A helical protein surface that mixes greasy side chains with charged ones poses an awkward chemical problem: a binder has to cover the nonpolar parts without stripping the polar ones of water and leaving them unpartnered. Here that surface belongs to RelE, an addiction module toxin from the DPANN group, and the binder is a nanobody. Every structure and outcome below is a prediction, with no laboratory measurement of affinity behind it.

Target sequence, possibly one domain of the toxin: MAYALELTQTARAKIAALQKKNNVAFVAVGKKVNQVLENPYRFKPLKAPLQGLWRVHIDSSFILLYSIDESRKTVVVQNYAHHDEAYR

Starting nanobody: QVQLVETGGGLVQAGGSLRLSCAASGSFFSLYAMGWFRQAPGKEREFVATINGDGSSTYYADSVKGRFTISRDNGKNMVYLQMHSLKPEDTAIYYCAATFGGPRPSASEYRYWGQGTQVTVSS

The two are predicted to dock like this:
């Protein structure tokens, strides 16, 4: 029932940088990750060609992109980025 | 799927010292804030201390400031609570807890919990 958490190398690096540079954002990321792990389907699925990815807003400018691997009951956080750049 | 196991609880005389340990399993330990909470009989679970993932920030409940120190060793996936000047009112089950992201003093924000370890302070 409970989902495990994995992060890509990209997501890990970006989120780790927040620990030192923006504690408010780092706390916000953690709160949203907890919500995703409780129900990864509650947020927005992306359309083609980004099918399989989901997004949740951290604040007005930044988003988390994640995928859901149901066979392993694992949420994989793919990226943390400004919404203008996240989909590239 | 973070698992937490506390050790180090026991019976100690007032004024004494005790060190609690929490072994964590799982990936990305340095991105988890860790906390210690405690629960005395008939009371709600209360915040004791929390530490951010890289260990650079710590926060304490007023009732333990100056007496308790939280620390972590990310190389060993361990969190510690060093307790000094113990009082009978510190008697409780102490729980290690983890949450992804920054430290928070609210128990409801912590996703993963250990089984707890009993600390009993006699007068």
């Amino acid at each position: 029932m409970a989902y495990a958490l994995e992060l890509t190398q990209t997501a890990r690096a970006k989120i780790a940088a927040l620990q030192k540079k923006n504690n408010v954002a780092f706390v916000a990321v953690g709160k949203k990750v907890n919500q995703v792990l409780e129900n990864p389907y509650r947020f927005k699925p992306l359309k083609a060609p980004l099918q399989g990815l989901w997004r949740v807003h951290i604040d007005s400018s930044f988003i988390l992109l994640y995928s859901i691997d149901e066979s392993r009951k694992t949420v994989v956080v793919q990226n943390y980025a400004h919404h203008d750049e996240a989909y590239r | 799927q973070v698992q937490l196991v506390e050790t180090g609880g026991g019976l100690v005389q007032a004024g004494g010292s005790l060190r609690l340990s929490c072994a964590a399993s799982g990936s990305f330990f340095s991105l988890y804030a860790m906390g210690w909470f405690r629960q005395a009989p008939g009371k709600e679970r209360e915040f004791v201390a929390t530490i951010n993932g890289d260990g650079s920030s710590t926060y304490y409940a007023d009732s333990v400031k100056g007496r308790f120190t939280i620390s972590r060793d990310n190389g060993k996936n361990m969190v510690y609570l060093q307790m000094h000047s113990l009082k009978p009112e510190d008697t409780a089950i102490y729980y290690c807890a983890a949450t992804f992201g920054g430290p928070r003093p609210s128990a409801s924000e912590y996703r993963y919990w250990g089984q707890g370890t009993q600390v009993t302070v006699s007068s």

Numbering runs sequentially along each chain and follows no antibody scheme. Each mutant is built on, and compared with, the best design so far, called the template. All replacements are in the nanobody's binding loops, CDR1 to CDR3.

## Mutant 1

In CDR3, Phe100 rests against the target's Leu5, Leu7, Ile15 and Val33, and Arg111 against its Leu37. What follows from F100P with R111Y?

The pair is expected to reduce affinity sharply, and no reliable bound arrangement emerges. Proline probably cannot fill the nonpolar patch as a phenyl ring does, and it constrains the backbone, but either replacement could contribute.

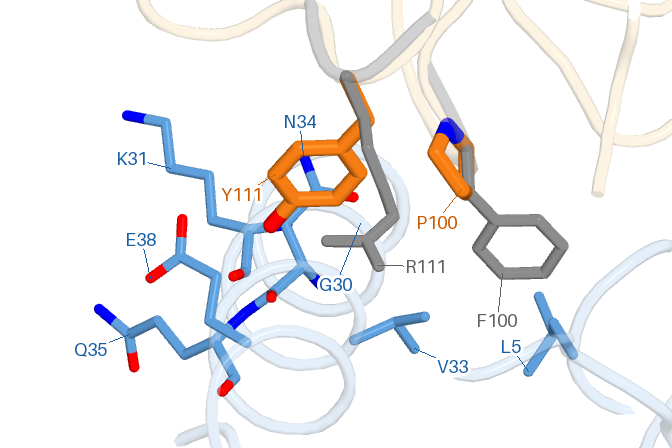
F100P and R111Y overlaid on the template's pose near target Leu5, Val33 and Asn34, with old side chains gray, new ones orange and target residues blue. Here and below, any dashes link polar atoms that lie close in one sampled model; the text counts only contacts that most of the models share.

## Mutant 2

CDR3's Arg104 lies against target Val27 and Lys31, while Tyr112 grazes target Tyr3 and Leu37. How do R104L and Y112F fare together?

This mutant is a poorer predicted binder. Leu104 only brushes Lys31, and Phe112 makes no lasting contact. Elsewhere, the salt bridge from binder Asp54 to target Lys20 disappears. Neither nonpolar substitute finds new packing, which may be part of the explanation.

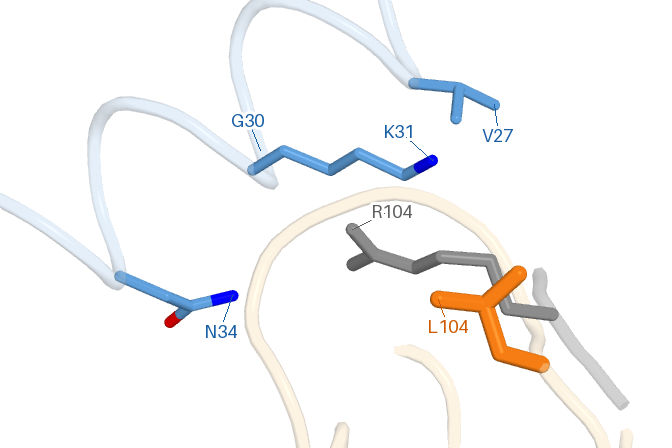
R104L beside target Val27, Gly30, Lys31 and Asn34.

## Mutant 3

Ser30 in CDR1 makes a backbone hydrogen bond to target Gln19. What does S30D do?

It is predicted to improve binding, and the mutant becomes the template. Asp30 keeps the backbone bond and adds a salt bridge to target Arg12. The likely benefit is that a small side chain now supplies a countercharge without disturbing the existing contact.

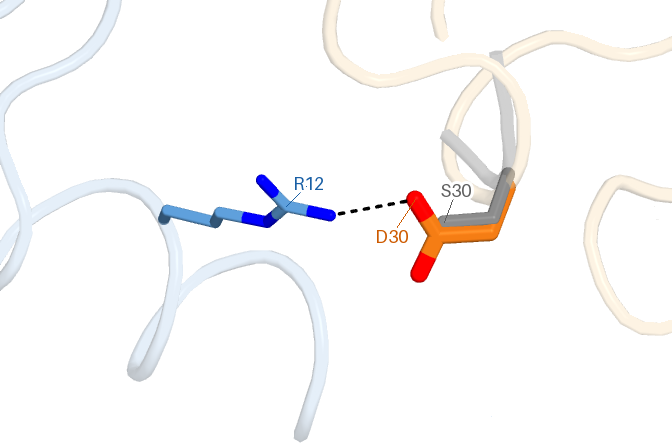
S30D with target Arg12.

## Mutant 4

Thr99 in CDR3 hydrogen-bonds to target Asn34. What happens with T99I, which keeps the branching but removes the hydroxyl?

Predicted binding hardly changes, so the template stays. Ile99 leans on Asn34, which now bonds to the backbone of binder Phe100 instead of that of Glu109. Phe100 also loses contact with target Ile15. The gains and losses appear to cancel.

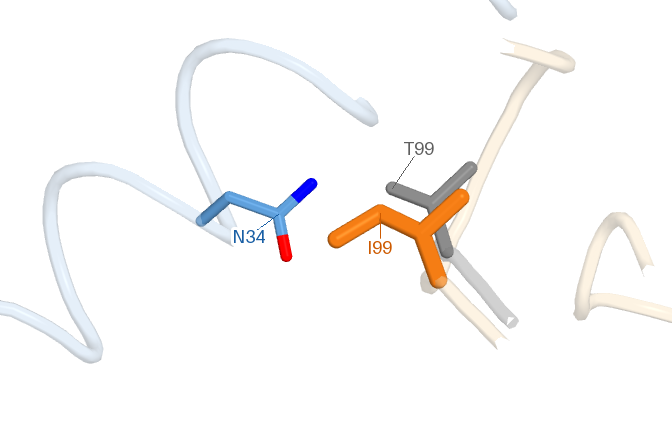
T99I with target Asn34.

## Mutant 5

Gly101 in CDR3 skims target Phe26 and Gly30, and the template's Arg104 touches target Lys31. How does G101L with R104Y compare?

By the model, this mutant is far less likely to bind. Leu101 meets target Ile15, Phe26, Val29 and Gly30, while Tyr104 touches Val27 and Lys31 and bonds to the Val27 backbone. However, binder Asp30 and Gly53 lose their backbone bonds to target Gln19, and binder Leu31 leaves Phe26. The added bulk may lever the other loops out of place.

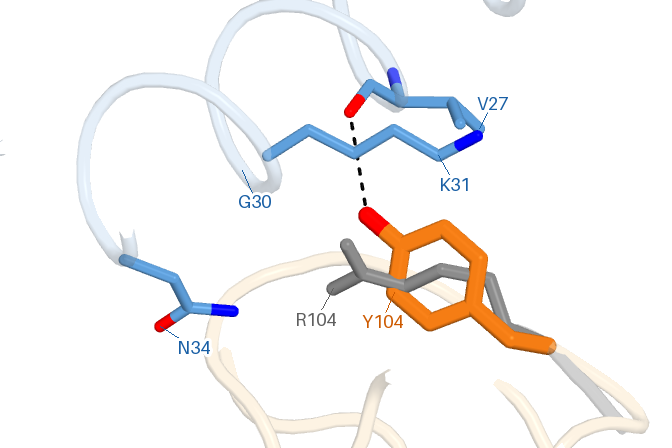
R104Y beside target Val27, Gly30, Lys31 and Asn34.

## Mutant 6

CDR1's Phe28 covers target Glu6, Leu7 and Arg12, and Thr99 still bonds to target Asn34. What comes of F28D combined with T99I?

The combination is expected to enhance affinity, and both replacements enter the template. Asp28 gives up the ring's packing for a salt bridge to Arg12, while Ile99 again rests on Asn34. Binder Asp54 loses its hold on target Gln19. Since T99I alone is neutral on the same template, the added charge pairing is the likelier source of the gain.

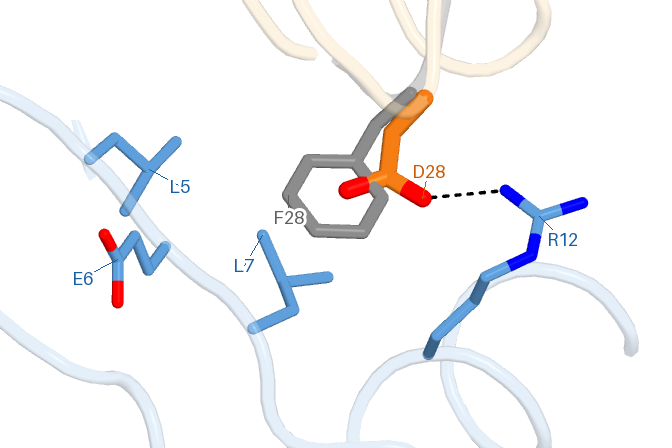
F28D among target Leu5, Glu6, Leu7 and Arg12.

## Mutant 7

Gly101 makes only glancing contact with target Phe26 and Gly30. What is the effect of G101N alone?

Binding is predicted to be severely impaired. Asn101 presses on both residues and hydrogen-bonds to the Phe26 backbone, so the contacts themselves do not explain the drop. The loop may need glycine's backbone freedom, or its close approach to the target helix.

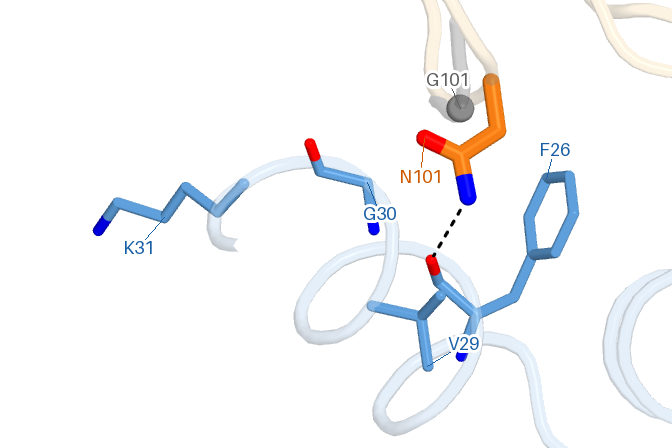
G101N near target Phe26, Val29, Gly30 and Lys31.

## Mutant 8

Ser56 in CDR2 has no persistent target contact, and Arg104 now only grazes target Lys31. What do S56D and R104E bring?

The result is a better predicted binder, which takes over as the template. Asp56 stays clear of the target and Glu104 merely brushes Lys31, though binder Asp54 regains contact and a hydrogen bond with target Gln19. Neither new acid forms a salt bridge. A more favorable overall charge facing this lysine-rich surface is a plausible reason.

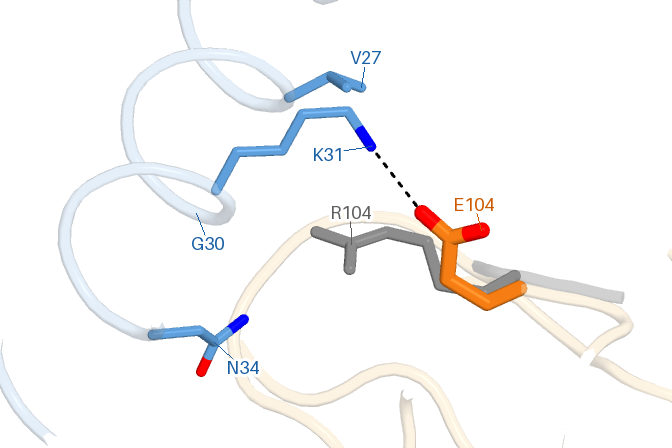
R104E beside target Val27, Gly30, Lys31 and Asn34.

## Mutant 9

Leu31 in CDR1 sits on target Ala16 and Phe26, and Gly101 just reaches target Phe26 and Gly30. How does the design respond to L31N with G101L?

These replacements are expected to hurt badly, and the model finds no dependable placement. Asparagine would put a polar amide against nonpolar neighbors, but a side chain at position 101 could account for the loss by itself.

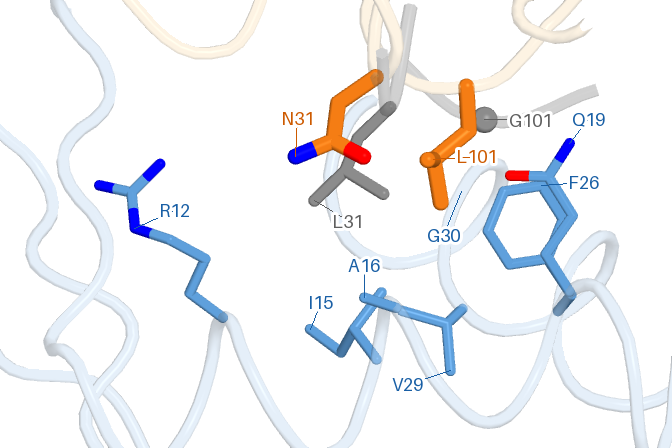
L31N and G101L near target Ile15, Ala16, Phe26 and Gly30.

## Mutant 10

Phe100 contacts target Leu5, Leu7 and Val33, and its backbone bonds to target Asn34. What does the smaller nonpolar side chain of F100V do?

A large reduction in affinity is expected. Val100 retains the backbone bond but none of the packing, and binder Asp54 loses its hydrogen bond to target Gln19. Being hydrophobic is apparently insufficient: the side chain also needs the reach to fill the patch.

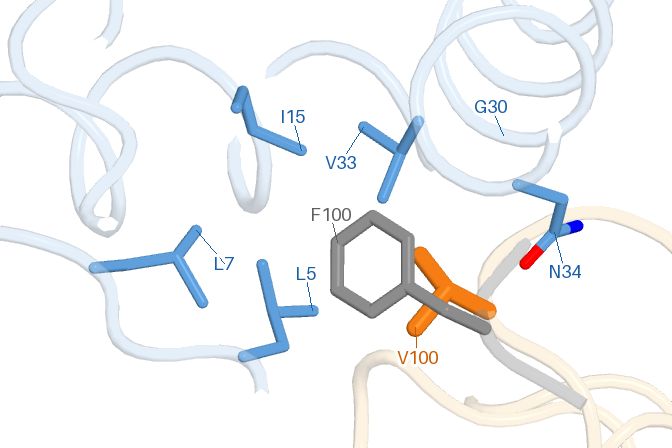
F100V among target Leu5, Leu7, Ile15, Val33 and Asn34.

## Mutant 11

Asp54 in CDR2 hydrogen-bonds to target Gln19 and pairs with target Lys20, while Gly101 skims Phe26 and Gly30. What is the outcome of D54L plus G101M?

The mutant is a much poorer predicted binder. Leu54 touches Gln19 and Lys20 but can form neither polar bond, and Met101 abuts Gly30. Lost polar pairing and lost glycine are both plausible causes, and this mutant cannot separate them.

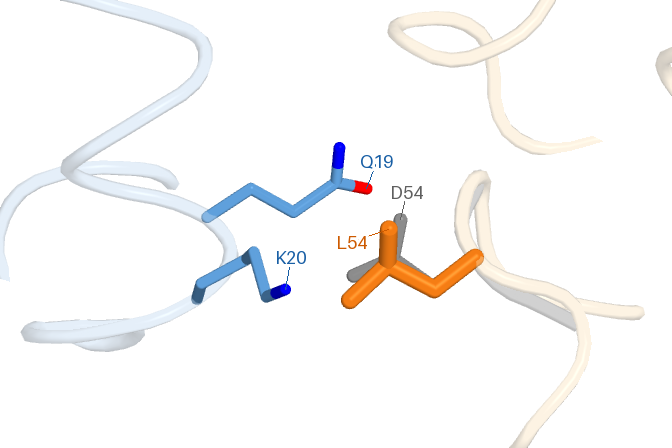
D54L with target Gln19 and Lys20.

## Mutant 12

With Gly101 lightly touching target Phe26 and Gly30, what does an aromatic ring do in G101Y?

It makes binding much less likely, by the model. Tyr101 lies across target Val27, Gly30 and Lys31, and binder Phe100 regains target Ile15. Meanwhile, binder Leu31, Gly53 and Ile99 lose their contacts with target Phe26, Gln19 and Asn34, respectively. The ring seems to make room for itself by shifting the surrounding interface.

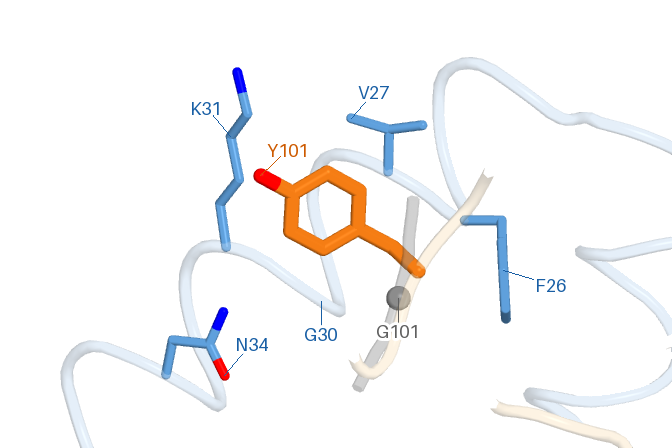
G101Y near target Phe26, Val27, Gly30 and Lys31.

## Mutant 13

Arg111 bonds to the backbone of target Tyr3 and leans on target Leu37. How does R111L fare?

Expected affinity is about the same, and the template is retained. Leu111 touches target Ala2, Asn34, Leu37 and Glu38, and binder Tyr112 takes over the bond to Tyr3. Some packing is added elsewhere, but binder Gly53 loses its bond to target Gln19. The exchange looks even, suggesting that arginine's charge is dispensable here.

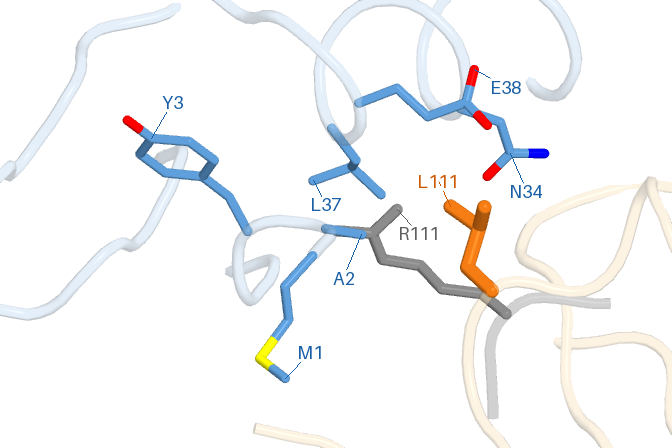
R111L among target Ala2, Tyr3, Asn34, Leu37 and Glu38.

## Mutant 14

Tyr32 in CDR1 makes slight contact with target Leu5. What follows when Y32F removes its hydroxyl?

The replacement is expected neither to help nor to hurt, and it is not kept. Phe32 brushes Leu5 just as before, so the hydroxyl probably contributes little to the interface.

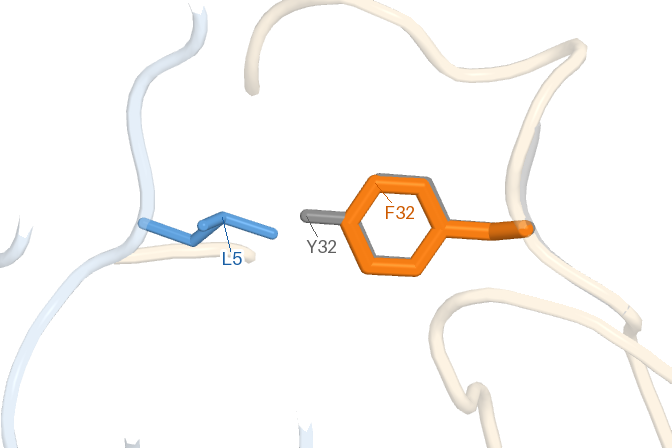
Y32F with target Leu5.

## Mutant 15

Asp28 forms a salt bridge with target Arg12, and Gly101 grazes target Phe26 and Gly30. What do D28E and G101R do together?

They are predicted to impair binding greatly. Glu28 preserves the salt bridge, and Arg101 meets Gly30. Suspicion falls mainly on position 101, given the other mutants there, although the longer acid is not tested alone.

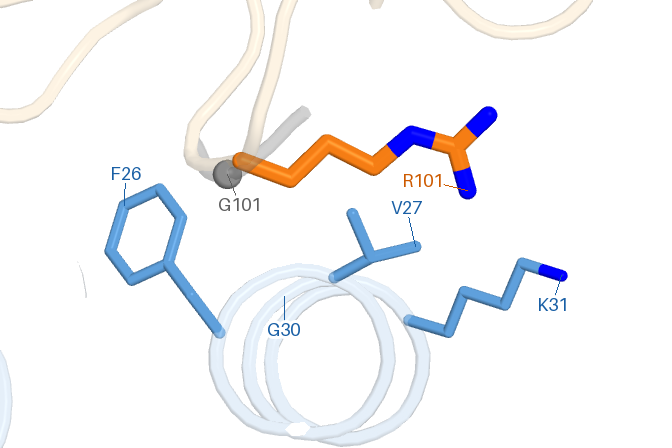
G101R near target Phe26, Val27, Gly30 and Lys31.

## Mutant 16

Neither Asp56 in CDR2 nor Ser106 in CDR3 stays in contact with the target. What is the effect of D56S with S106K?

The mutant is about as likely to bind as the template, by the model, and is set aside. Both positions remain off the target, though binder Asp54 loses its hydrogen bond to target Gln19. This hints that Glu104 matters more than Asp56 in mutant 8, and that charge counts mainly near the target, but S106K blurs the comparison.

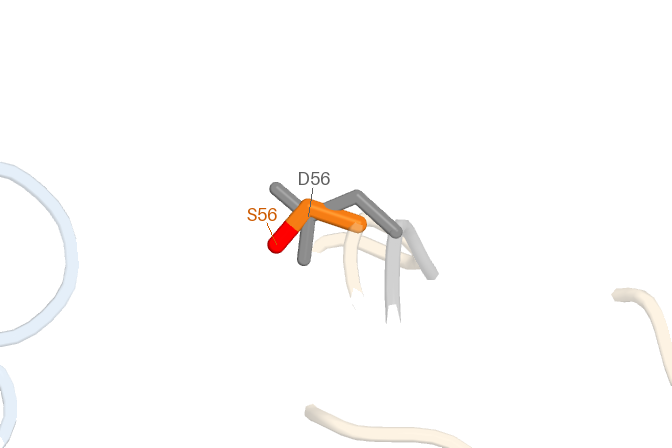
D56S, with no target residue close enough to draw.

## Mutant 17

Leu31 contacts target Ala16 and Phe26, while Arg111 engages target Leu37 and the Tyr3 backbone. How do L31V and R111E fare?

The pair is expected to hurt severely, leaving no trustworthy model of the complex. Valine may be too short to reach leucine's partners, and glutamate may be repelled by nearby target Glu38. Either or both could be responsible.

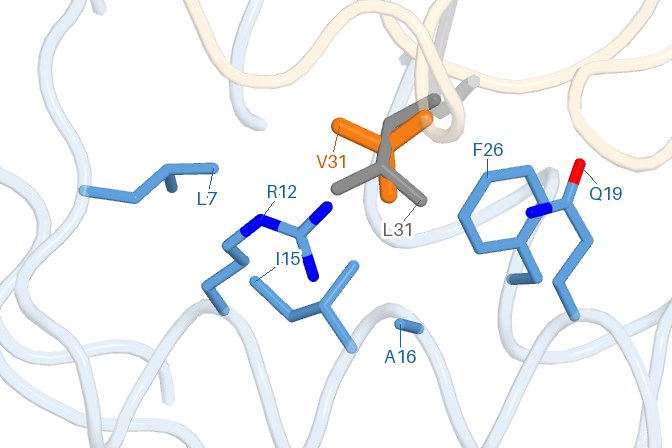
L31V near target Ile15, Ala16, Gln19 and Phe26.

## Mutant 18

Asp28 and Asp30 each form a salt bridge with target Arg12, and the Asp30 backbone bonds to target Gln19. What happens with the neutral amides of D28Q and D30Q?

This mutant is expected to have reduced affinity. Gln28 still touches Arg12 and Gln30 keeps its backbone bond, but the salt bridges vanish, as does binder Gly53's bond to Gln19. Polarity alone seems a poor substitute for negative charge here.

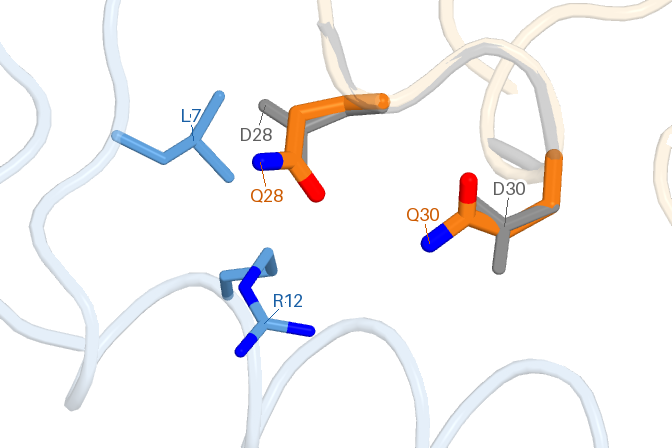
D28Q and D30Q near target Leu7 and Arg12.

## What the target asks of a binder

The best design is mutant 8, which carries F28D, S30D, S56D, T99I and R104E. It is a far better predicted binder than the starting nanobody, and its interface is modelled with confidence.

Final sequence: QVQLVETGGGLVQAGGSLRLSCAASGSDFDLYAMGWFRQAPGKEREFVATINGDGDSTYYADSVKGRFTISRDNGKNMVYLQMHSLKPEDTAIYYCAAIFGGPEPSASEYRYWGQGTQVTVSS

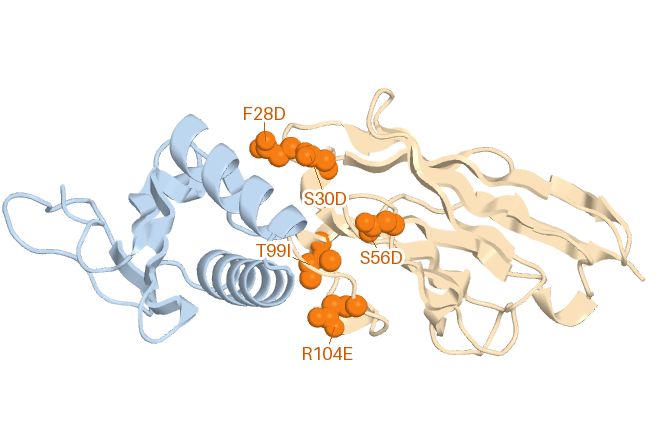
The final complex, with the target pale blue, the binder pale orange and side chains that differ from the start as orange spheres.

The predictions favor a nonpolar center with well-placed acids around it. At the center, binder position 100 needs a large hydrophobic side chain such as phenylalanine to cover target Leu5, Leu7 and Val33. Glycine is favored at 101, facing target Phe26 and Gly30. Leucine at 31, on target Ala16 and Phe26, also looks worth keeping, though it is only replaced alongside other changes.

Around that center, the models favor aspartates at binder positions 28 and 30 to pair with target Arg12. Asp54 serves target Gln19 and Lys20, and the backbones of Asp30 and Gly53 also hold Gln19. Glutamate at 104, near target Lys31, probably helps, though its effect is not isolated. There is more latitude at 32 (tyrosine or phenylalanine), 99 (threonine or isoleucine), 111 (arginine or leucine) and apparently 56 and 106.

The predictions argue against shrinking Phe100, neutralizing the acids beside Arg12, or adding a side chain at 101, where every residue tried accompanies a large predicted loss, however many new contacts it makes.